Researcher: An arginine on one of the target's strands lies between two acidic side chains of the binder, with a binder arginine close by. The target is dihydroorotase from Aquimarina, possibly a single domain of it: MKKILIFALLSFFIAKGHGNTSNAQDPIEVGDILVIGKPSAQQYQHIHFPKTNFIIKKGGIPNYKSLIGERVIVTEVAQDKEGNRKITLKREDGRKFFNSISRVKINLEKALENKEVVLVR

The starting binder is a nanobody: QVQLVESGGGSAQPGGSLRLSCAVSGSTSNLLEAGWFRQAPGKQRELVARINLITGSTNYADSVKGRFTISRDNGWNTVYLQSNSLKPEDSAVYYCNVLKLPPGIPIADEYWGQGTQVTVSS

Co-folded model of the target and the binder:
Amino acid sequence: MKKILIFALLSFFIAKGHGNTSNAQDPIEVGDILVIGKPSAQQYQHIHFPKTNFIIKKGGIPNYKSLIGERVIVTEVAQDKEGNRKITLKREDGRKFFNSISRVKINLEKALENKEVVLVR
Amino acid sequence: QVQLVESGGGSAQPGGSLRLSCAVSGSTSNLLEAGWFRQAPGKQRELVARINLITGSTNYADSVKGRFTISRDNGWNTVYLQSNSLKPEDSAVYYCNVLKLPPGIPIADEYWGQGTQVTVSS
């Protein structure tokens, strides 16, 4: 819905906001799409995926790097006391992460900074 | 910067097959995903199939599972949709799309083709 009707306008607004302030937050709302990037260390540091034991107990496969390039949808946006945005994500295709849980939380600013998630423009 | 050209559309009988192609040219480094979407008159555009260009993983809409197959060639220059067991409800304009991550920023760009018509007689 939002993507189809405003591609040109969204590109204009994103480029304008991106260039002008070091402290500006990118516009993130429920329904927005992100893509999972590479982990910034041996494991993801800013996406709070469940631990391997939990995934296995749920009958899932802890193949964390299989998510690189996969789309996710923002389901909740919250802000902590320090102003960091805590975002809840689900998979766009409706499947569970690792066949184990439907939602994960991220520290949005650090995940973007370290390219563990990327925005879709 | 990235150009997409669909081909292979046309008319088919129920139960027939078509192979759609999407030629991807221009600045083709750092592609994350490719996909096929379709839009019938009076309906919203819907996902048909997606392929993760990093892992090779595929995803299909329920309405096409077992009938359609998304694939890619070497070098990621062409993305295909093999469309078998076609039904009248598969009639639509089919669009290919790619997602590209430019270096240096965590923002991916989405690029779309102009579409190719598929018509399955009723």

Numbering runs sequentially along each chain, with no antibody scheme. How do the two meet?

Modeller: Every structure and outcome here is a computed prediction, and none is an assay result. That arginine is the target's R71, which forms salt bridges with the binder's E33 in CDR1 and E110 in CDR3. CDR2 covers the target from S66 to E70, while CDR3 pairs backbone to backbone with its L119 and R121.

Researcher: The first round makes N52F and P106Y. In CDR2, N52 hydrogen-bonds to the target's E70 and I68 backbone and rests on G69. In CDR3, P106 lies against the target's L112 and V118 and makes a backbone hydrogen bond with L119. What happens?

Modeller: Predicted affinity is far lower, and no reliable pose emerges. Aromatic rings may be too large for these close-fitting spots, but either substitution could be responsible.

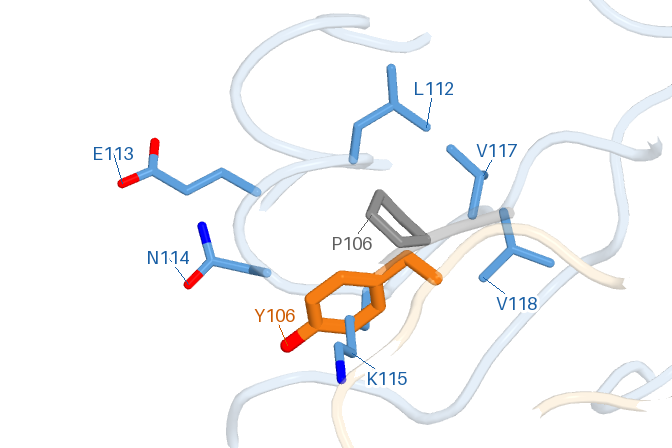
P106Y near the target's L112 and V118, overlaid on the earlier pose, with the old side chain gray, the new one orange and target residues blue. These views use one predicted model apiece and draw its polar contacts as dashes; some don't hold up in repeat predictions, and the text doesn't count them.

Researcher: What about R50S with L99Y? R50 in CDR2 lies against the target's R71 and forms a salt bridge with E92; L99 in CDR3 contacts the target's V120.

Modeller: The variant ranks far lower, with no dependable placement. Serine cannot preserve that salt bridge, and tyrosine may crowd the space beside V120.

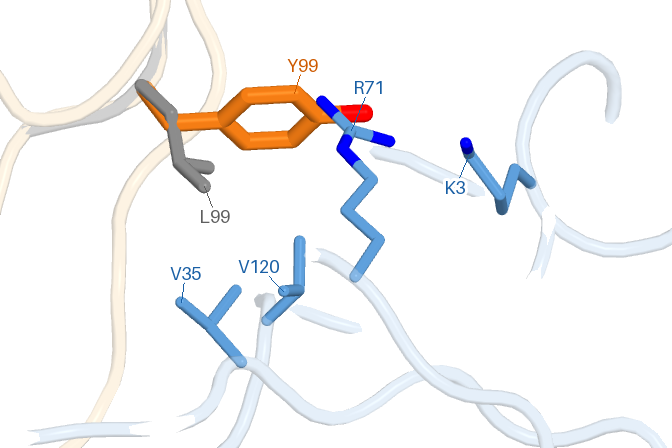
L99Y, overlaid on the earlier pose, beside the target's V35, R71 and V120.

Researcher: And R50W with I105S? R50 again has its link to E92, while I105 in CDR3 only grazes the target's K115.

Modeller: Computed binding drops sharply, and the pose is uncertain. With I105 so peripheral, losing the arginine is the likelier cause. Its pairing with E92 may outweigh any repulsion from R71.

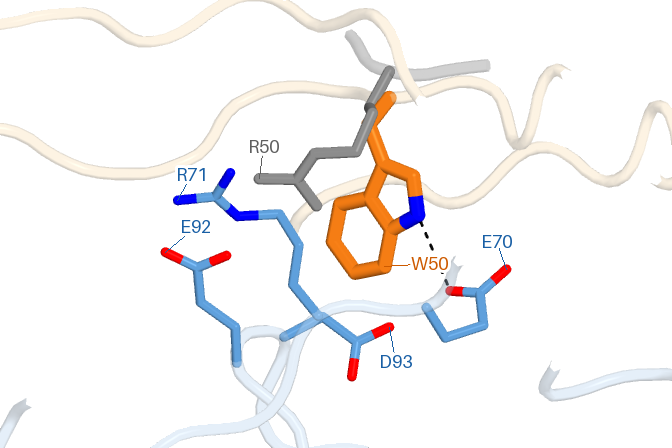
R50W with the target's E70, R71 and E92.

Researcher: Next come N52L and N59H, both in CDR2. N52 has its hydrogen bonds to I68 and E70, and N59 just brushes the target's D93.

Modeller: The ranking is about the same. L52 rests on G69 and E70, and H59 hydrogen-bonds to E70 and D93. The binder's K65 also nears the target's R95, a like charge. The histidine's bonds may offset those the asparagine loses.

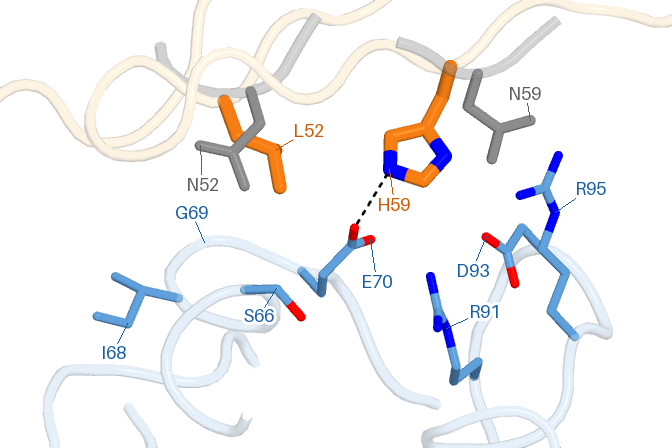
N52L and N59H among the target's G69, E70 and D93.

Researcher: How do N59S and L99P fare? They replace the light touch on D93 and the leucine against V120.

Modeller: This is a much poorer predicted binder, without a trustworthy pose. Proline shortens the hydrophobic side chain and constrains the CDR3 backbone, so it is the more plausible cause, though untested alone.

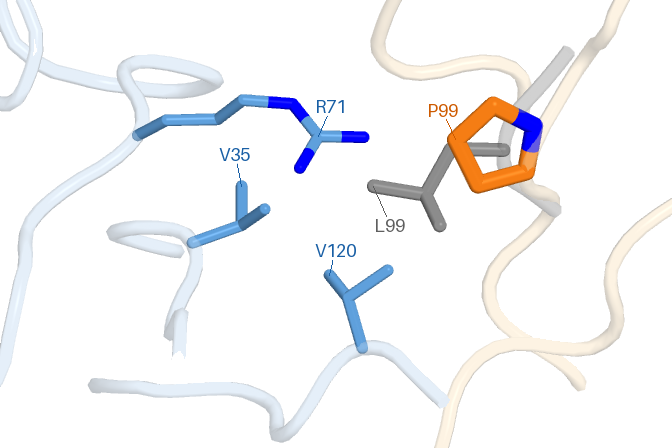
L99P with the target's V35, R71 and V120.

Researcher: Now G104N and I107N, in CDR3. G104 skims the target's K115, and I107 lies across its L119 and R121.

Modeller: The pair ranks far worse, and the complex is unresolved. A polar amide probably suits the nonpolar surface of L119 poorly, and replacing glycine could also strain the loop.

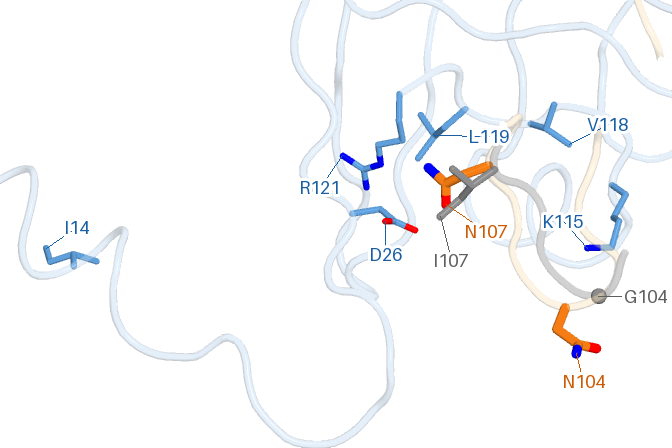
G104N and I107N near the target's K115, L119 and R121.

Researcher: What of T28I with I107V? T28 in CDR1 has no consistent target contact, and I107 has the same partners as before.

Modeller: Predicted affinity is essentially unchanged. I28 stays clear of the target, and V107 still covers L119 and R121. Valine shares isoleucine's hydrophobicity and branching next to the backbone, which may be enough here.

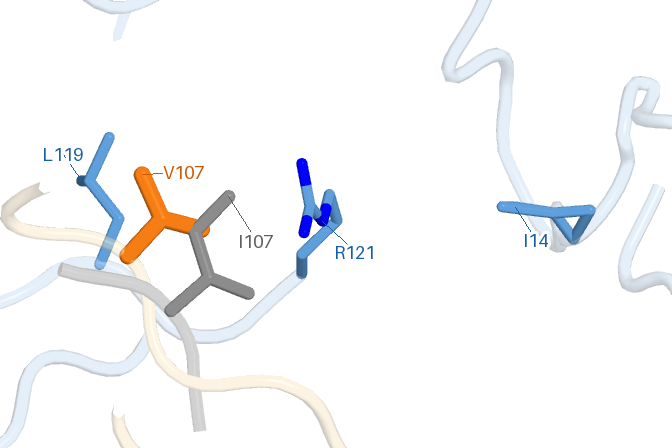
I107V with the target's L119 and R121.

Researcher: Then E33D and P106H. E33 pairs with the target's R71, and P106 sits against L112 and V118 while bonding to the L119 backbone.

Modeller: Computed binding goes up greatly, making this the best design so far. D33 keeps the salt bridge, while H106 only brushes V118 and L119. The pose shifts: the binder's L47 meets E92, N59 hydrogen-bonds to E70 and R95, and T55 loosens from S66. The shorter acid may draw the binder into a better seat, but neither substitution is isolated.

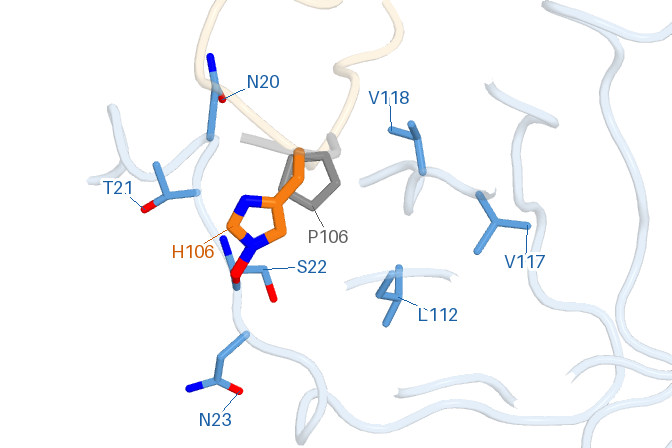
P106H with the target's L112, V117 and V118.

Researcher: On that design, what do L99I and D109Y do? L99 now touches the target's R71 as well as V120, and D109 in CDR3 forms a salt bridge with its R121.

Modeller: The variant ranks lower. I99 and the binder's L32 both reach the target's V35, and Y109 leans on R121 without a charge to pair with it. The L47 contact and the N59 bond to E70 disappear. Isoleucine's different branching may disturb the seating despite the added packing.

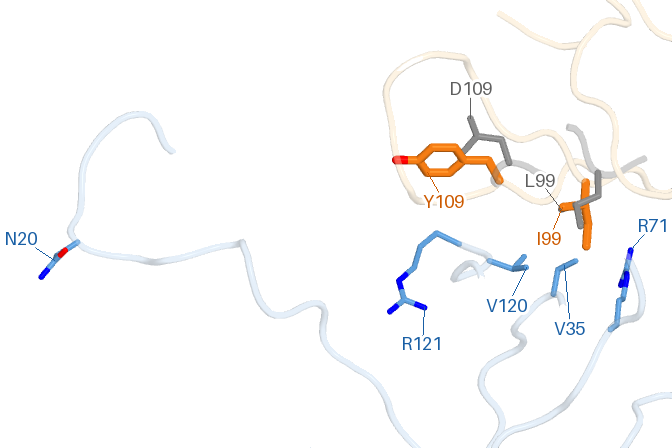
L99I and D109Y with the target's V35, V120 and R121.

Researcher: And N97R with I107L? N97 in CDR3 is at the edge of the target's R71, and I107 now spans L119, V120 and R121.

Modeller: Predicted affinity falls steeply, leaving no credible pose. The added positive charge could repel R71, and leucine, branching farther out, may fit the strand less well than isoleucine or valine.

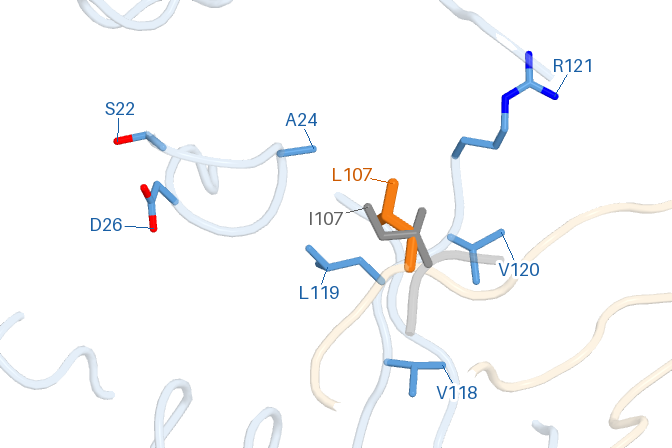
I107L beside the target's L119, V120 and R121.

Researcher: What about H106V and D109L? H106 has its faint contacts with V118 and L119, and D109 its salt bridge to R121.

Modeller: The design ranks about level with the best so far. Both new side chains touch the target only lightly. The binder's A108 settles on V120, while the L47 and N59 contacts go. Neither the histidine nor that salt bridge appears essential.

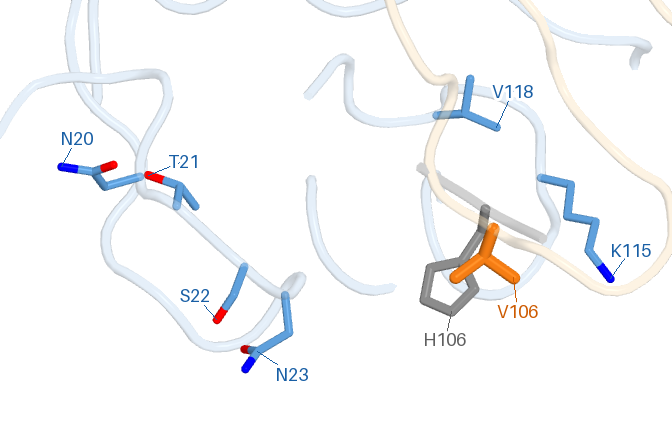
H106V near the target's K115 and V118.

Researcher: Now I54Y and I105L. I54 in CDR2 rests on the target's I68, and I105 has no lasting contact.

Modeller: Computed binding hardly moves. Y54 keeps I68 and reaches the target's K38, N52 rests on G69, and L105 remains free. The L47 and N59 contacts are lost. Position 54 seems to have room for a ring, with no net benefit here.

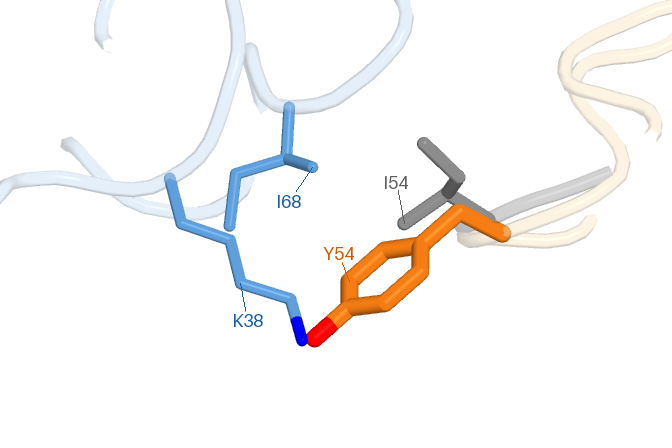
I54Y with the target's K38 and I68, the old binder overlaid on the new pose.

Researcher: How does L99I do with D109E? The old residues contact R71 and V120, and R121, respectively.

Modeller: It ranks far lower. I99 again adds V35 and A108 meets V120, but E109 scarcely reaches R121, and the L47 contact and N59 bond to E70 go. The contacts don't explain so large a drop, though both variants carrying I99 rank worse.

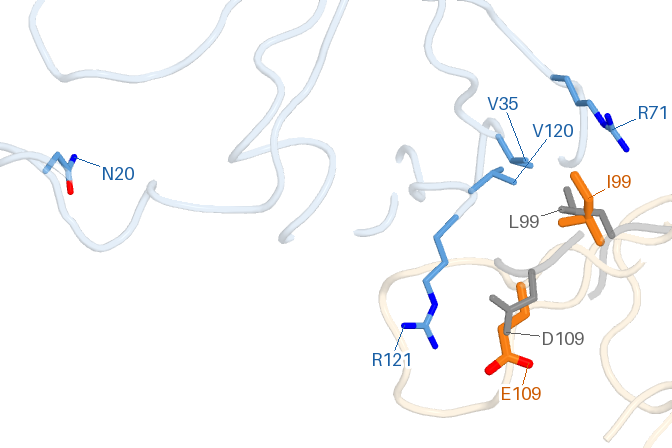
L99I and D109E with the target's V35, V120 and R121.

Researcher: And T55I with D109E? T55 in CDR2 lightly touches the target's K65, S66 and I68, and D109 pairs with R121.

Modeller: This is a better predicted binder and becomes the best design so far. I55 sits against S66, while E109 again only grazes R121. The binder's L32 meets V35, N52 meets G69 and S57 hydrogen-bonds to E70, as the L47 and N59 contacts go. The larger side chain at 55 may fill space beside the target's helix. Since E109 is tolerated here, L99I looks the likelier liability in the previous round.

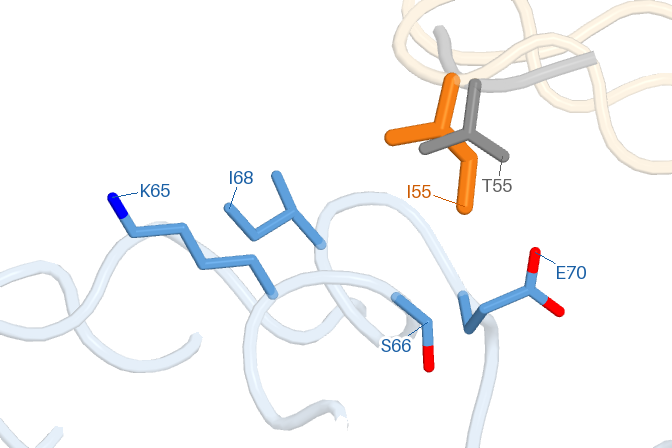
T55I with the target's K65, S66 and I68.

Researcher: From there, S57R and I105T. S57 in CDR2 has that hydrogen bond to E70, and I105 makes no regular contact.

Modeller: Predicted affinity is higher, so both substitutions carry forward. The pose shifts, and R57 lies along the target's E70, forming salt bridges with it and D93, although the target's R91 and R95 are near. T105 stays off the target, so the new charge pairing is the likelier explanation.

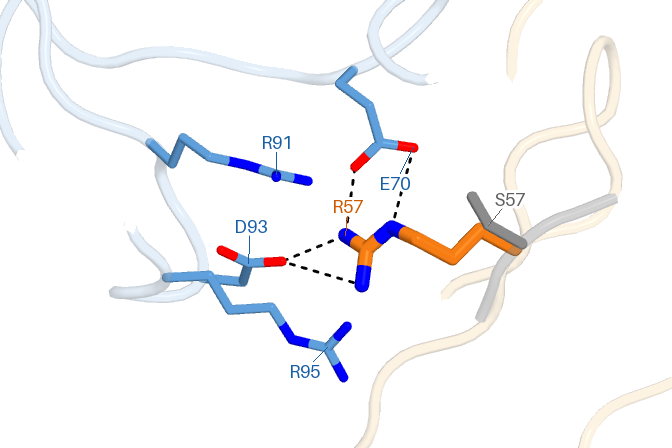
S57R among the target's E70, R91, D93 and R95.

Researcher: What about N52W and R57D? N52 contacts I68, G69 and E70, and R57 pairs with E70 and D93.

Modeller: Computed binding goes down a long way. The binder shifts, with W52 on the target's G37 and I68 and D57 paired with its K38. D33 loses R71 and L32 leaves V35, while the binder's R45 nears R71. A bulky ring and an acid facing acidic residues could each force that move.

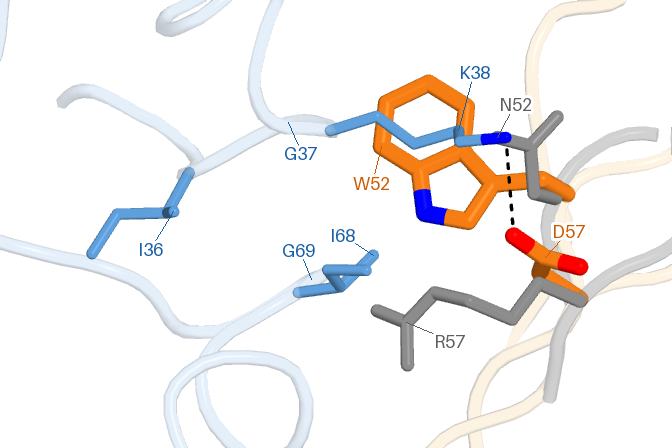
N52W and R57D near the target's G37, K38 and I68, the old binder overlaid on the new pose.

Researcher: Which design is best overall?

Modeller: The one carrying E33D, T55I, S57R, I105T, P106H and D109E. It ranks far better than the start, with a confidently predicted interface in which H106 touches the target's D26 and L112. Its sequence is: QVQLVESGGGSAQPGGSLRLSCAVSGSTSNLLDAGWFRQAPGKQRELVARINLIIGRTNYADSVKGRFTISRDNGWNTVYLQSNSLKPEDSAVYYCNVLKLPPGTHIAEEYWGQGTQVTVSS

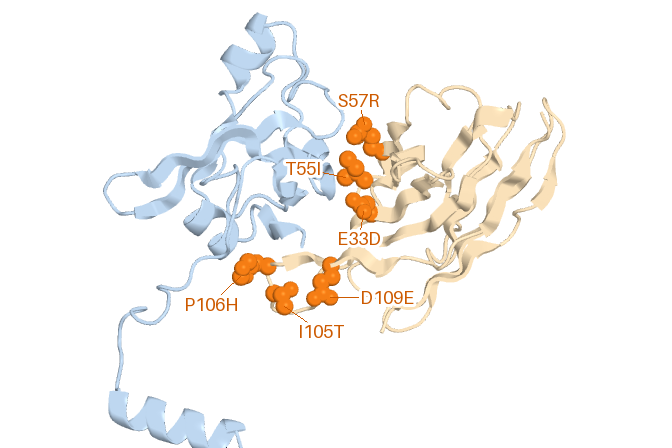
The final complex, target pale blue and binder pale orange, with side chains that differ from the start as orange spheres.

Researcher: So what does this target want from a binder?

Modeller: The predictions favor complementary charges: acids at binder positions 33 and 110 for the target's R71, arginine at 50 for E92, and arginine at 57 for E70 and D93. They favor a compact residue at 52, such as asparagine, and hydrophobic side chains at 54 and 55 over I68 and S66.

Along the target's strand from V118 to R121, the favored CDR3 keeps its backbone pairing, leucines at 99 and 101, and isoleucine or valine at 107. Positions 105 and 109 appear more tolerant.

Substitutions come in pairs, so individual blame is inferred, but the predictions argue against replacing R50 or L99, aromatic rings at 52, an acid at 57, and an added positive charge beside the target's R71.